Nanobody design against a putative 3-methyladenine DNA glycosylase from Chlorobium phaeovibrioides

Target sequence: MERLEKQFFIIPTLQLATALLGKTFVRILPGNRVLKGRIVETEAYLGEGDEASHAWRGKTDRNAPMFEAPGTLYVYFVYGCHHLVNIVSEPRETAGAVLLRAMEPLEGQGFMERQRGTASASDLMSGPAKIAQALDINRSHSGSDLFSGEFFLENAPRIPENQIGTSSRIGISRGRELQWRKFVIGSPHLSQGQPS

Starting nanobody, numbered sequentially along the chain: QVQLVESGGGSAQPGGSLRLSCAVSGSIFGIGILGWFRQAPGKQRELVARIIDLIGMINYADSVKGRFTISRDNGWNTVYLQSNSLKPEDSAVYYCNVEEFNFLTMSEKNYWGQGTQVTVSS

Predicted structure:
């Protein structure tokens, strides 16, 4: 399968959230071990108007990766022990990202099982923190690009529109009317959260 | 602003149960984390239970696992703590907590209720 290039990521955030479904996320570990997962669930996050402008002007080392070019990993640490993996989706100085919520394991399942402490395939990457743990992704990987190094996407046929589910995002209270969660209908690897 | 009001505290016998409720009002921006903490006299405030909806995780302190259950309604208007098999060492003021994480600024805000007393007779 061909590697996706920079141009794939230069589309509006909501379109990227949909376009990522079915693509293969690849991580090359030290020692050239390969991990692969098929993306089955995403969520879009956009800063709007004055909020985005204020975040850019007040950016810190912690949020700087969000303002990089589309196709940059943005990994942040929450709750003192969980990493969340995002793909930057808007032009520099604009705040937008797609959260990777769930993946189907394709290659490197033994490594993922050790990282997660489970042999159940449907429990390896069926949640955003599970993805980071299974793939051994942490804050040191924030700022990595998705086309020239150890992280990249392999192309795959676009998921037909009638197989794409849409709902409100999970775990937020504001913007609950927004249908910014995208998922592959019927996948056993989807996260178990309730839409807001 | 987020406001939290706890209720359901009171006295219990060992082995008894109490159901704590926390009314949540106001808007939570971004990612919300819902929890219960407690503080006994002379001790530091400690986590009892926490729901992290974003990642589908519920955490419990080891001292309450199997006895306490945290839950919430779908609208995030009320957070509950079902406290079963109560022991004298569970006596404390229980606080509802909401942690709000803003992914744009990488900043966190914590909101606390006033607390509700739980007393388990010795």
């Amino acid at each position: 399968m061909e590697r996706l290039e920079k141009q794939f990521f230069i589309i509006p955030t909501l379109q990227l959230a949909t376009a990522l479904l079915g693509k293969t996320f690849v991580r090359i570990l030290p020692g050239n071990r390969v991990l692969k997962g098929r993306i089955v669930e995403t969520e879009a996050y956009l800063g709007e108007g004055d909020e985005a402008s204020h975040a850019w002007r007040g950016k810190t080392d912690r949020n700087a990766p969000m303002f990089e070019a589309p196709g940059t990993l943005y990994v942040y640490f929450v709750y003192g022990c969980h990493h969340l993996v995002n793909i930057v989706s808007e032009p520099r100085e604009t705040a937008g990202a797609v959260l990777l919520r769930a993946m189907e394991p394709l290659e490197g399942q033994g490594f993922m099982e050790r990282q997660r402490g489970t042999a159940s395939a449907s429990d390896l990457m069926s949640g955003p923190a599970k993805i980071a743990q299974a793939l051994d992704i942490n804050r040191s990987h924030s700022g990595s690009d998705l086309f020239s190094g150890e992280f990249f996407l392999e192309n795959a046929p676009r998921i037909p529109e009638n197989q794409i589910g849409t709902s409100s995002r999970i775990g937020i209270s504001r913007g609950r009317e927004l249908q910014w969660r995208k998922f592959v209908i019927g996948s056993p690897h989807l996260s178990q959260g309730q839409p807001s | 602003q987020v406001q939290l009001v706890e209720s359901g505290g009171g006295s219990a016998q060992p082995g008894g149960s109490l159901r704590l409720s926390c009314a949540v009002s106001g808007s939570i921006f971004g990612i919300g984390i819902l929890g219960w903490f407690r503080q006994a006299p002379g001790k530091q405030r400690e986590l009892v239970a926490r729901i992290i909806d974003l990642i589908g995780m519920i955490n419990y302190a080891d001292s309450v696992k199997g006895r306490f259950t945290i839950s919430r309604d779908n609208g995030w208007n009320t957070v509950y703590l079902q406290s079963n098999s109560l022991k004298p060492e569970d006596s404390a003021v229980y606080y509802c907590n909401v942690e709000e994480f803003n992914f744009l600024t990488m900043s966190e805000k914590n909101y606390w209720g006033q607390g509700t007393q739980v007393t388990v007779s010795s």

Every structure and every effect on binding described here comes from computation, not from experiment.

1. What do p.Gly30Met and p.Leu104Lys do to the starting binder, our parent sequence? Gly30 in CDR1 grazes target residues 171–173, while Leu104 in CDR3 rests against the target's Gly47, Glu51 and Met66. The pair is predicted to diminish binding greatly. No reliable pose emerges, though added bulk at 30 or a buried charge at 104 could be responsible.

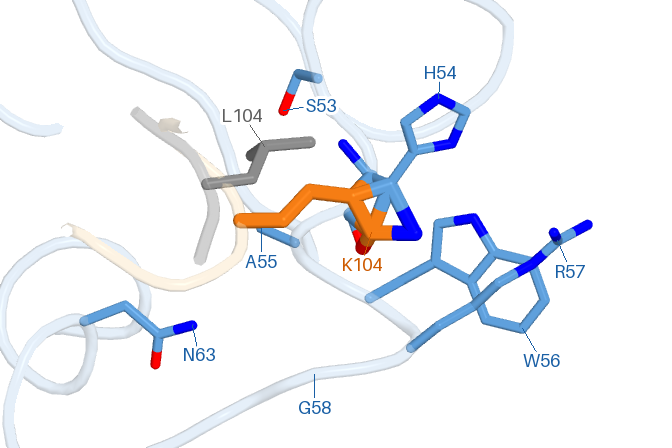
The p.Leu104Lys swap near target Ser53, His54, Trp56 and Asn63, with the old side chain gray, the new one orange and target residues blue. These views use one predicted model apiece and draw its polar contacts as dashes; some don't hold up in repeat predictions, and the text doesn't count them.

2. How about p.Ile52Gln with p.Asn102Lys? Ile52 in CDR2 leans on target Tyr79, and Asn102 in CDR3 just brushes target Glu51. Binding is predicted to diminish, so the parent stays. The complex is too uncertain to show whether lysine reaches that glutamate or what glutamine does beside the ring.

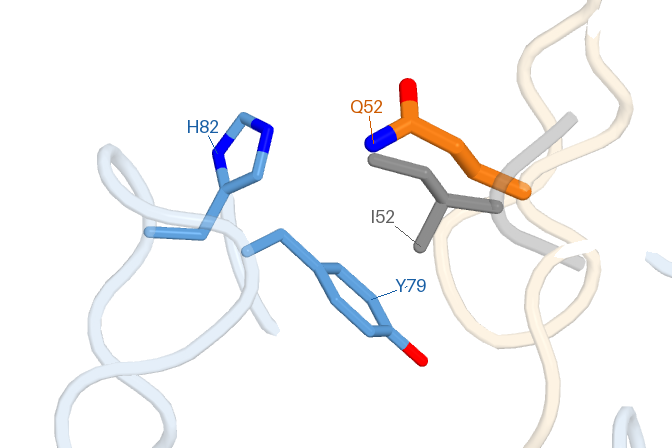
The p.Ile52Gln swap beside target Tyr79 and His82.

3. What follows from p.Ile33Asp and p.Met106Pro? Ile33 in CDR1 meets target Tyr79. Met106 in CDR3 lies against the target's Arg62, Asn63, Tyr74 and Tyr76, its backbone hydrogen-bonding to Arg62. These swaps are predicted to diminish binding sharply. There is no dependable pose, but both remove sizeable nonpolar side chains from aromatic neighbours, a plausible cost.

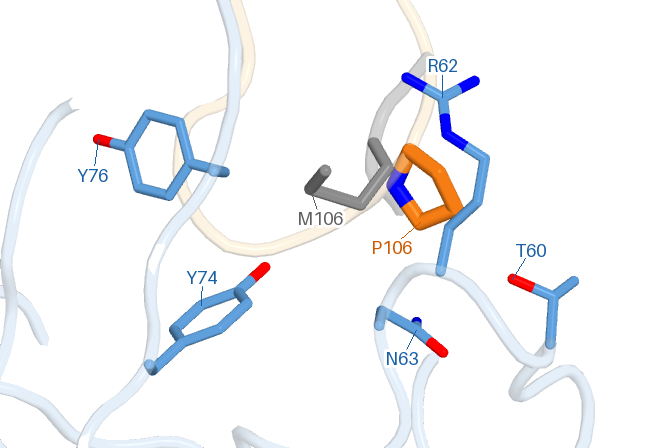
The p.Met106Pro variant laid onto the parent's pose, near target Arg62, Asn63, Tyr74 and Tyr76.

4. Where do p.Phe29Tyr and p.Met106Glu lead? Phe29 in CDR1 lies against target Arg174, and Met106 spans the target's arginine and tyrosine patch. The pair is predicted to diminish binding and is dropped. Without a trustworthy pose, we can only suspect that an acid near target Arg62 fails to replace methionine's nonpolar contact.

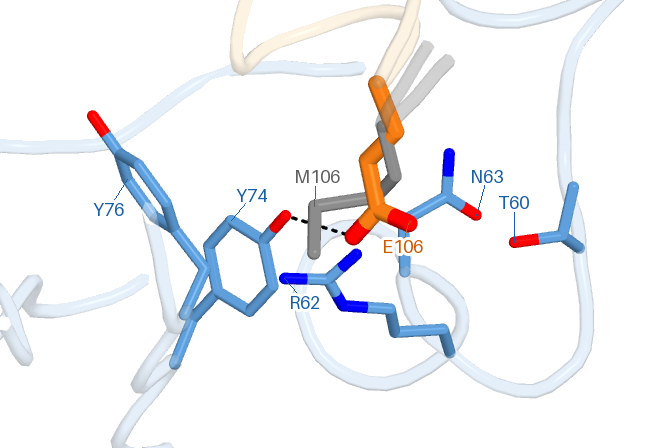
The p.Met106Glu swap near target Arg62, Tyr74 and Tyr76.

5. What happens with p.Ile31His and p.Glu99Ile? Ile31 in CDR1 only skims target Tyr76 and Gly171, and Glu99 in CDR3 has no lasting target partner. Together they are predicted to boost binding greatly, and this becomes the parent sequence. His31 nestles against the target's Tyr45, Gly171 and Ile172, hydrogen-bonding to Tyr45 and the Gly171 backbone. Ile99 meets target Tyr79, which binder Ile52 releases. A polar ring and a nonpolar side chain seem to find suitable partners, though their shares cannot be separated.

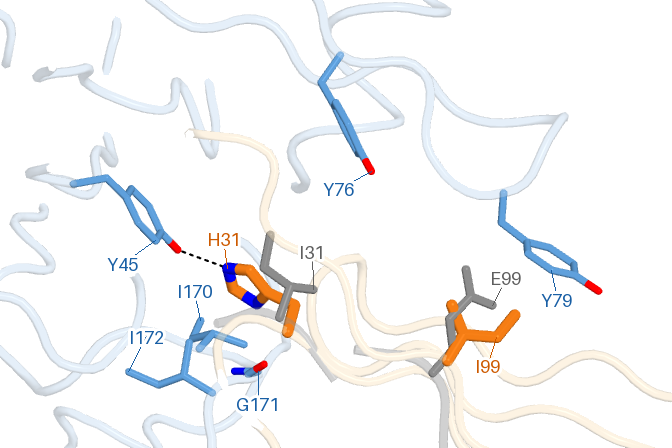
The p.Ile31His and p.Glu99Ile swaps among target Tyr45, Tyr79, Gly171 and Ile172.

6. How does this parent respond to p.Ile33Pro and p.Phe103Met? Ile33 touches target Tyr79, while Phe103 in CDR3 sits among the target's Tyr45, Tyr76, Asn86 and Leu99, with a backbone hydrogen bond to Tyr74. The swaps are predicted to diminish binding severely. Pro33 still reaches Tyr79, but Met103 gives up Asn86 and the Tyr74 bond. Binder His31 also loses its hydrogen bonds, suggesting that proline distorts CDR1.

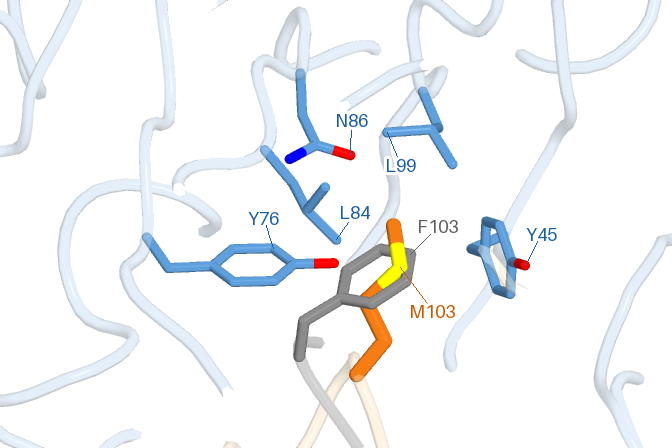
The p.Phe103Met swap among target Tyr45, Tyr76, Asn86 and Leu99.

7. And p.His31Tyr with p.Leu54Pro? His31 bonds to target Tyr45 and Gly171. Leu54 in CDR2 touches target Leu84, and its backbone hydrogen-bonds to target Arg101. Here the swaps are predicted to diminish binding heavily. No credible pose results; tyrosine may be too large for histidine's place, or proline may bend CDR2 away.

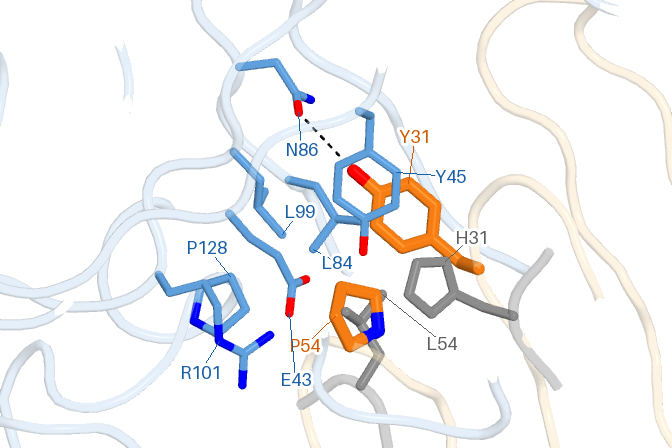
The p.Leu54Pro and p.His31Tyr swaps near target Tyr45, Leu84 and Arg101.

8. What comes of p.Ile33Lys and p.Arg50Pro? Both old residues contact target Tyr79, and Arg50 in CDR2 also hydrogen-bonds to it. Binding is predicted to diminish greatly. Lys33 keeps the tyrosine, but Pro50 has no steady partner and the pose shifts. New bonds to Tyr79 appear, while CDR1 loses links to target His54, Gly171 and Arg174. Proline may disturb the strand that supports CDR2.

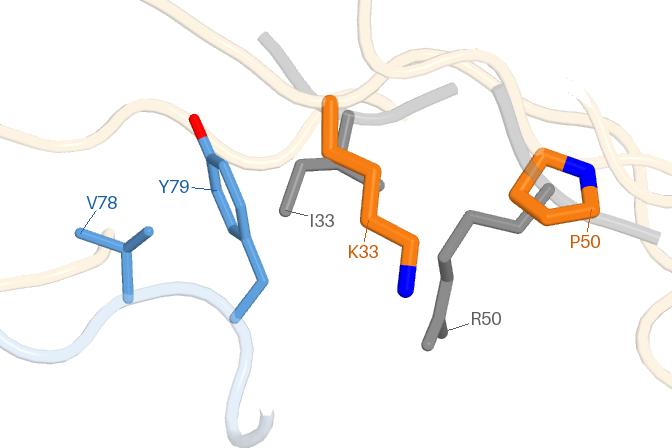
The p.Ile33Lys and p.Arg50Pro swaps beside target Val78 and Tyr79.

9. How do p.Phe29Val and p.Leu104Lys fare? In this parent, Phe29 touches target His54 and Arg174, and Leu104 lies among the target's Leu46, Trp56, Met66 and Ala95. The combination is predicted to diminish binding steeply. The pose is unreliable, as in round 1, consistent with lysine being unsuited to these nonpolar surroundings, although losing the ring at 29 could also matter.

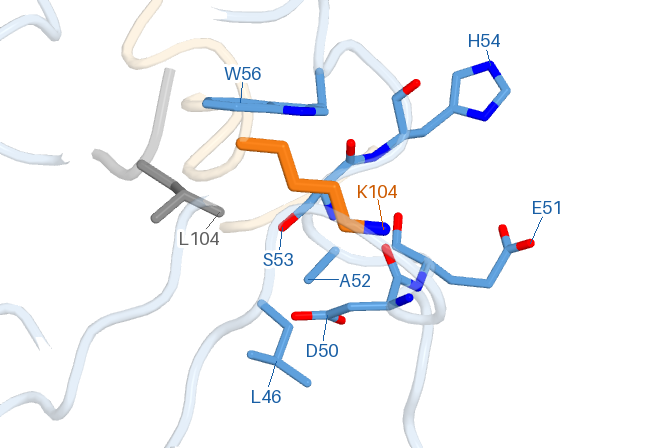
The p.Leu104Lys variant laid onto the parent's pose, near target Leu46, His54 and Trp56.

10. What should we expect of p.Leu104Tyr and p.Met106Asp? Leu104 occupies that nonpolar patch, and Met106 reaches target Arg62, Tyr74 and Tyr76. The pair is predicted to diminish binding. Yet Tyr104 hydrogen-bonds to target Asn86, while Asp106 bonds to target Thr60 and forms a salt bridge with Arg62. These gains apparently fail to repay the losses: position 106 leaves both tyrosines, and binder Phe103 leaves target Asn86 and Leu99.

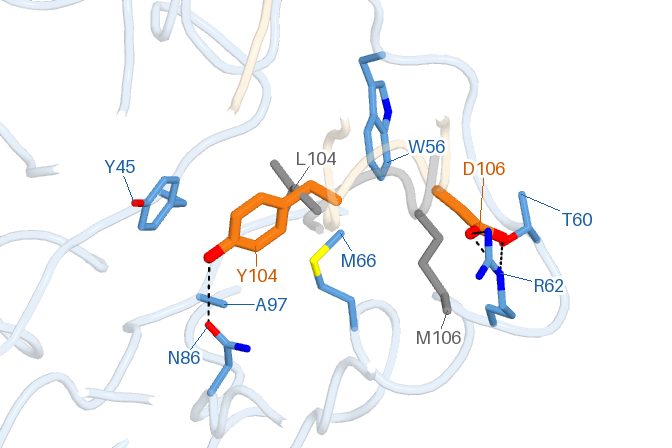
The p.Leu104Tyr and p.Met106Asp swaps among target Trp56, Thr60, Arg62, Met66 and Asn86.

11. What about p.Ile55Gln and p.Phe103Met? Ile55 in CDR2 rests on target His82 and Ala129, and Phe103 sits by target Tyr45, Tyr76, Asn86 and Leu99. Binding is predicted to diminish, leaving the parent in place. Gln55 bonds to the Ala129 backbone but leaves His82. Met103 keeps the tyrosines and trades Asn86 and Leu99 for target Leu84. Glutamine's polarity or methionine's flexibility could carry the cost.

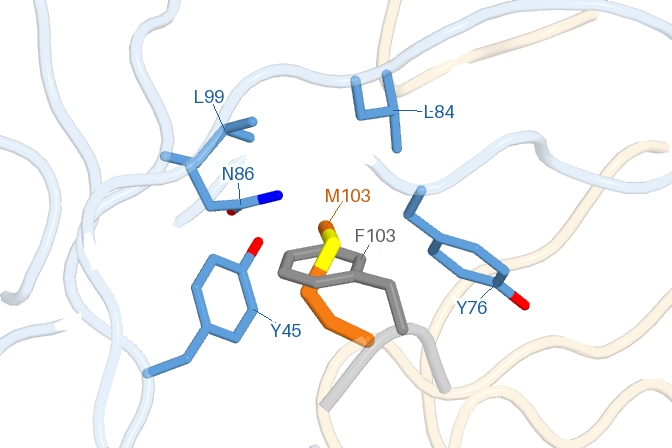
The p.Phe103Met swap near target Tyr45, Tyr76 and Leu84.

12. Do p.Phe103Tyr and p.Thr105Arg change anything? Phe103 sits between target Tyr45 and Tyr76, and Thr105 in CDR3 touches target Trp56. They are predicted to leave binding about unchanged, so the parent stands. Tyr103 keeps the ring's neighbours and hydrogen-bonds to target Asn86, while Arg105 stays on Trp56. The new bond may merely repay the cost of burying a hydroxyl.

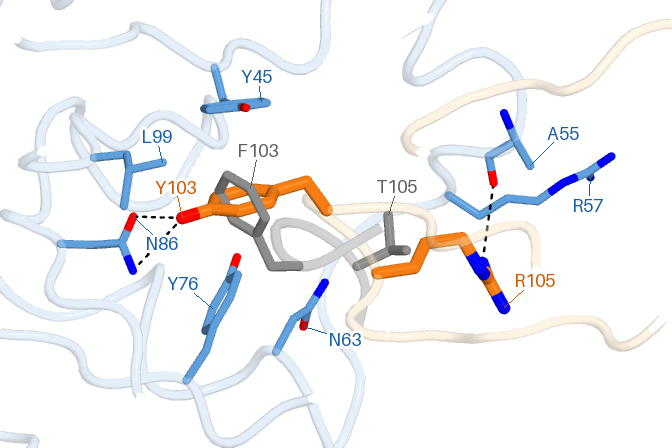
The p.Phe103Tyr and p.Thr105Arg swaps near target Tyr45, Asn63, Tyr76 and Asn86.

13. What if p.Phe103Ile accompanies p.Thr105Arg? Again Phe103 starts by the target's tyrosines and Thr105 by its Trp56. This pairing is predicted to boost binding and becomes the parent sequence. Ile103 contacts target Tyr45, Tyr76 and Leu84, and Arg105 keeps Trp56. Binder Asn102, Leu104 and Glu108 gain polar links to target Ser53, Tyr74 and Arg62 respectively, though His31 loses its Gly171 bond. Comparison with round 12 isolates isoleucine's advantage over tyrosine. Methionine reached the same neighbours in round 11, so a compact, branched shape may be what helps CDR3 settle.

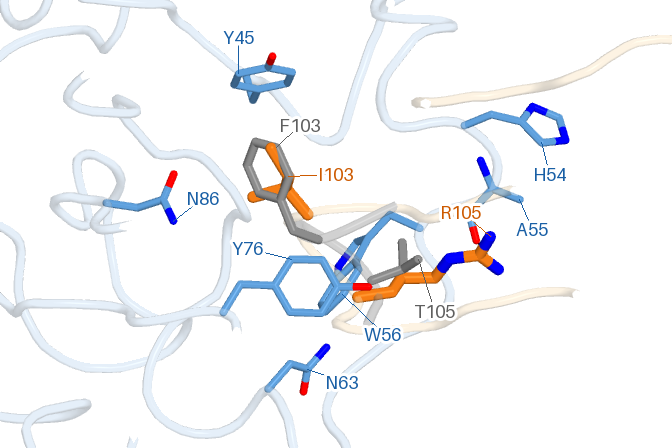
The p.Phe103Ile and p.Thr105Arg swaps near target Tyr45, Trp56 and Tyr76.

14. How do p.Ile52Leu and p.Ile103Asp play out? Ile52 now only grazes target Tyr79 and His82, whereas Ile103 is seated among target Tyr45, Tyr76 and Leu84. The swaps are predicted to diminish binding drastically. The pose shifts: Leu52 meets Tyr79, but Asp103 abandons its pocket for target His54, and binder His31 loses its Tyr45 bond. The pocket probably disfavors a buried charge.

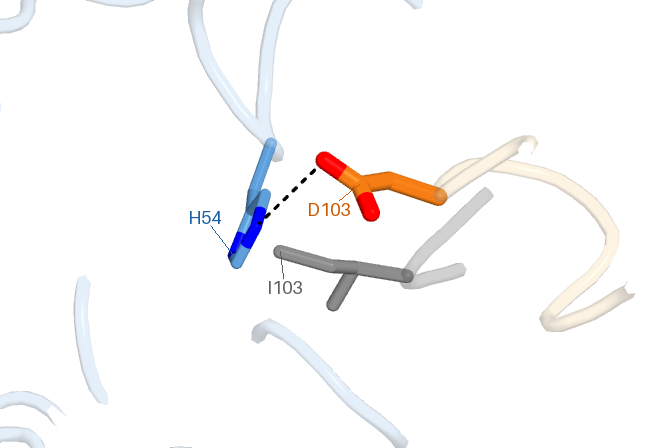
The p.Ile103Asp swap by target His54, with the old binder laid onto the new pose.

15. What is the effect of p.Ile28Tyr and p.Arg105Pro? The backbone of Ile28 in CDR1 hydrogen-bonds to target Ser173, and Arg105 lies on target Trp56. Binding is predicted to diminish greatly. Tyr28 touches Ser173 and bonds through its backbone to target Arg174, but Pro105 leaves Trp56 and merely skims target Met66. Binder Asn102 loses its Ser53 bond, hinting that proline reshapes CDR3, while framework contacts to target Ile172 and Arg176 also disappear.

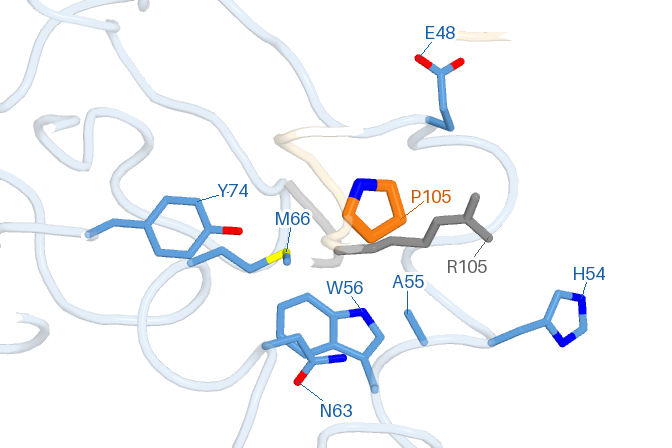
The p.Arg105Pro swap near target Trp56 and Met66.

16. Where do p.Asn102Gln and p.Ser107Glu take us? Asn102 hydrogen-bonds to the backbone of target Ser53 and His54, and Ser107 in CDR3 uses its own backbone to bond to target Tyr76. Binding is predicted to stay much the same, and the parent is kept. Glu107 preserves its bond, which needs no particular side chain, while Gln102 loses its hold. New bonds from binder Gly30 to target Ser173 may compensate.

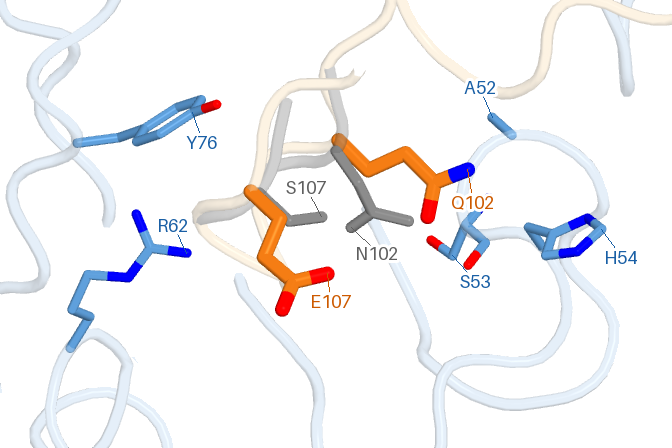
The p.Asn102Gln and p.Ser107Glu swaps near target Ser53, His54 and Tyr76.

The best design is that of round 13, carrying p.Ile31His, p.Glu99Ile, p.Phe103Ile and p.Thr105Arg. It is predicted to bind far better than the start, with a confidently modelled interface.

Final sequence: QVQLVESGGGSAQPGGSLRLSCAVSGSIFGHGILGWFRQAPGKQRELVARIIDLIGMINYADSVKGRFTISRDNGWNTVYLQSNSLKPEDSAVYYCNVIEFNILRMSEKNYWGQGTQVTVSS

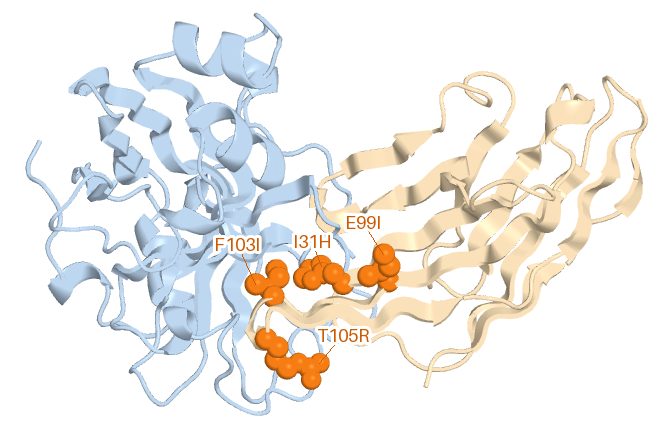
The whole final complex, with the target pale blue, the binder pale orange and side chains that differ from the start as orange spheres.

So what does this target want? In CDR3, the predictions favor compact, branched Ile103 against target Tyr45, Tyr76 and Leu84, nonpolar Leu104 by target Leu46 and Met66, and Met106 reaching target Tyr74 and Tyr76. Target Trp56 accepts threonine or arginine at 105, and binder Glu108 supplies a salt bridge to target Arg62.

Elsewhere they favor hydrogen-bonding His31 at target Tyr45, and nonpolar Ile33 and Ile99 alongside Arg50 around target Tyr79. The binder also retains Phe29 against target His54 and Arg174, with Leu54 and Ile55 against target Leu84 and His82 respectively.

Because swaps came in pairs, most individual preferences remain inferences. Still, the predictions argue against charges at binder positions 33, 103 and 104, acids at 106, prolines at the contact positions tried, and giving up nonpolar contact just to add a hydrogen bond or salt bridge.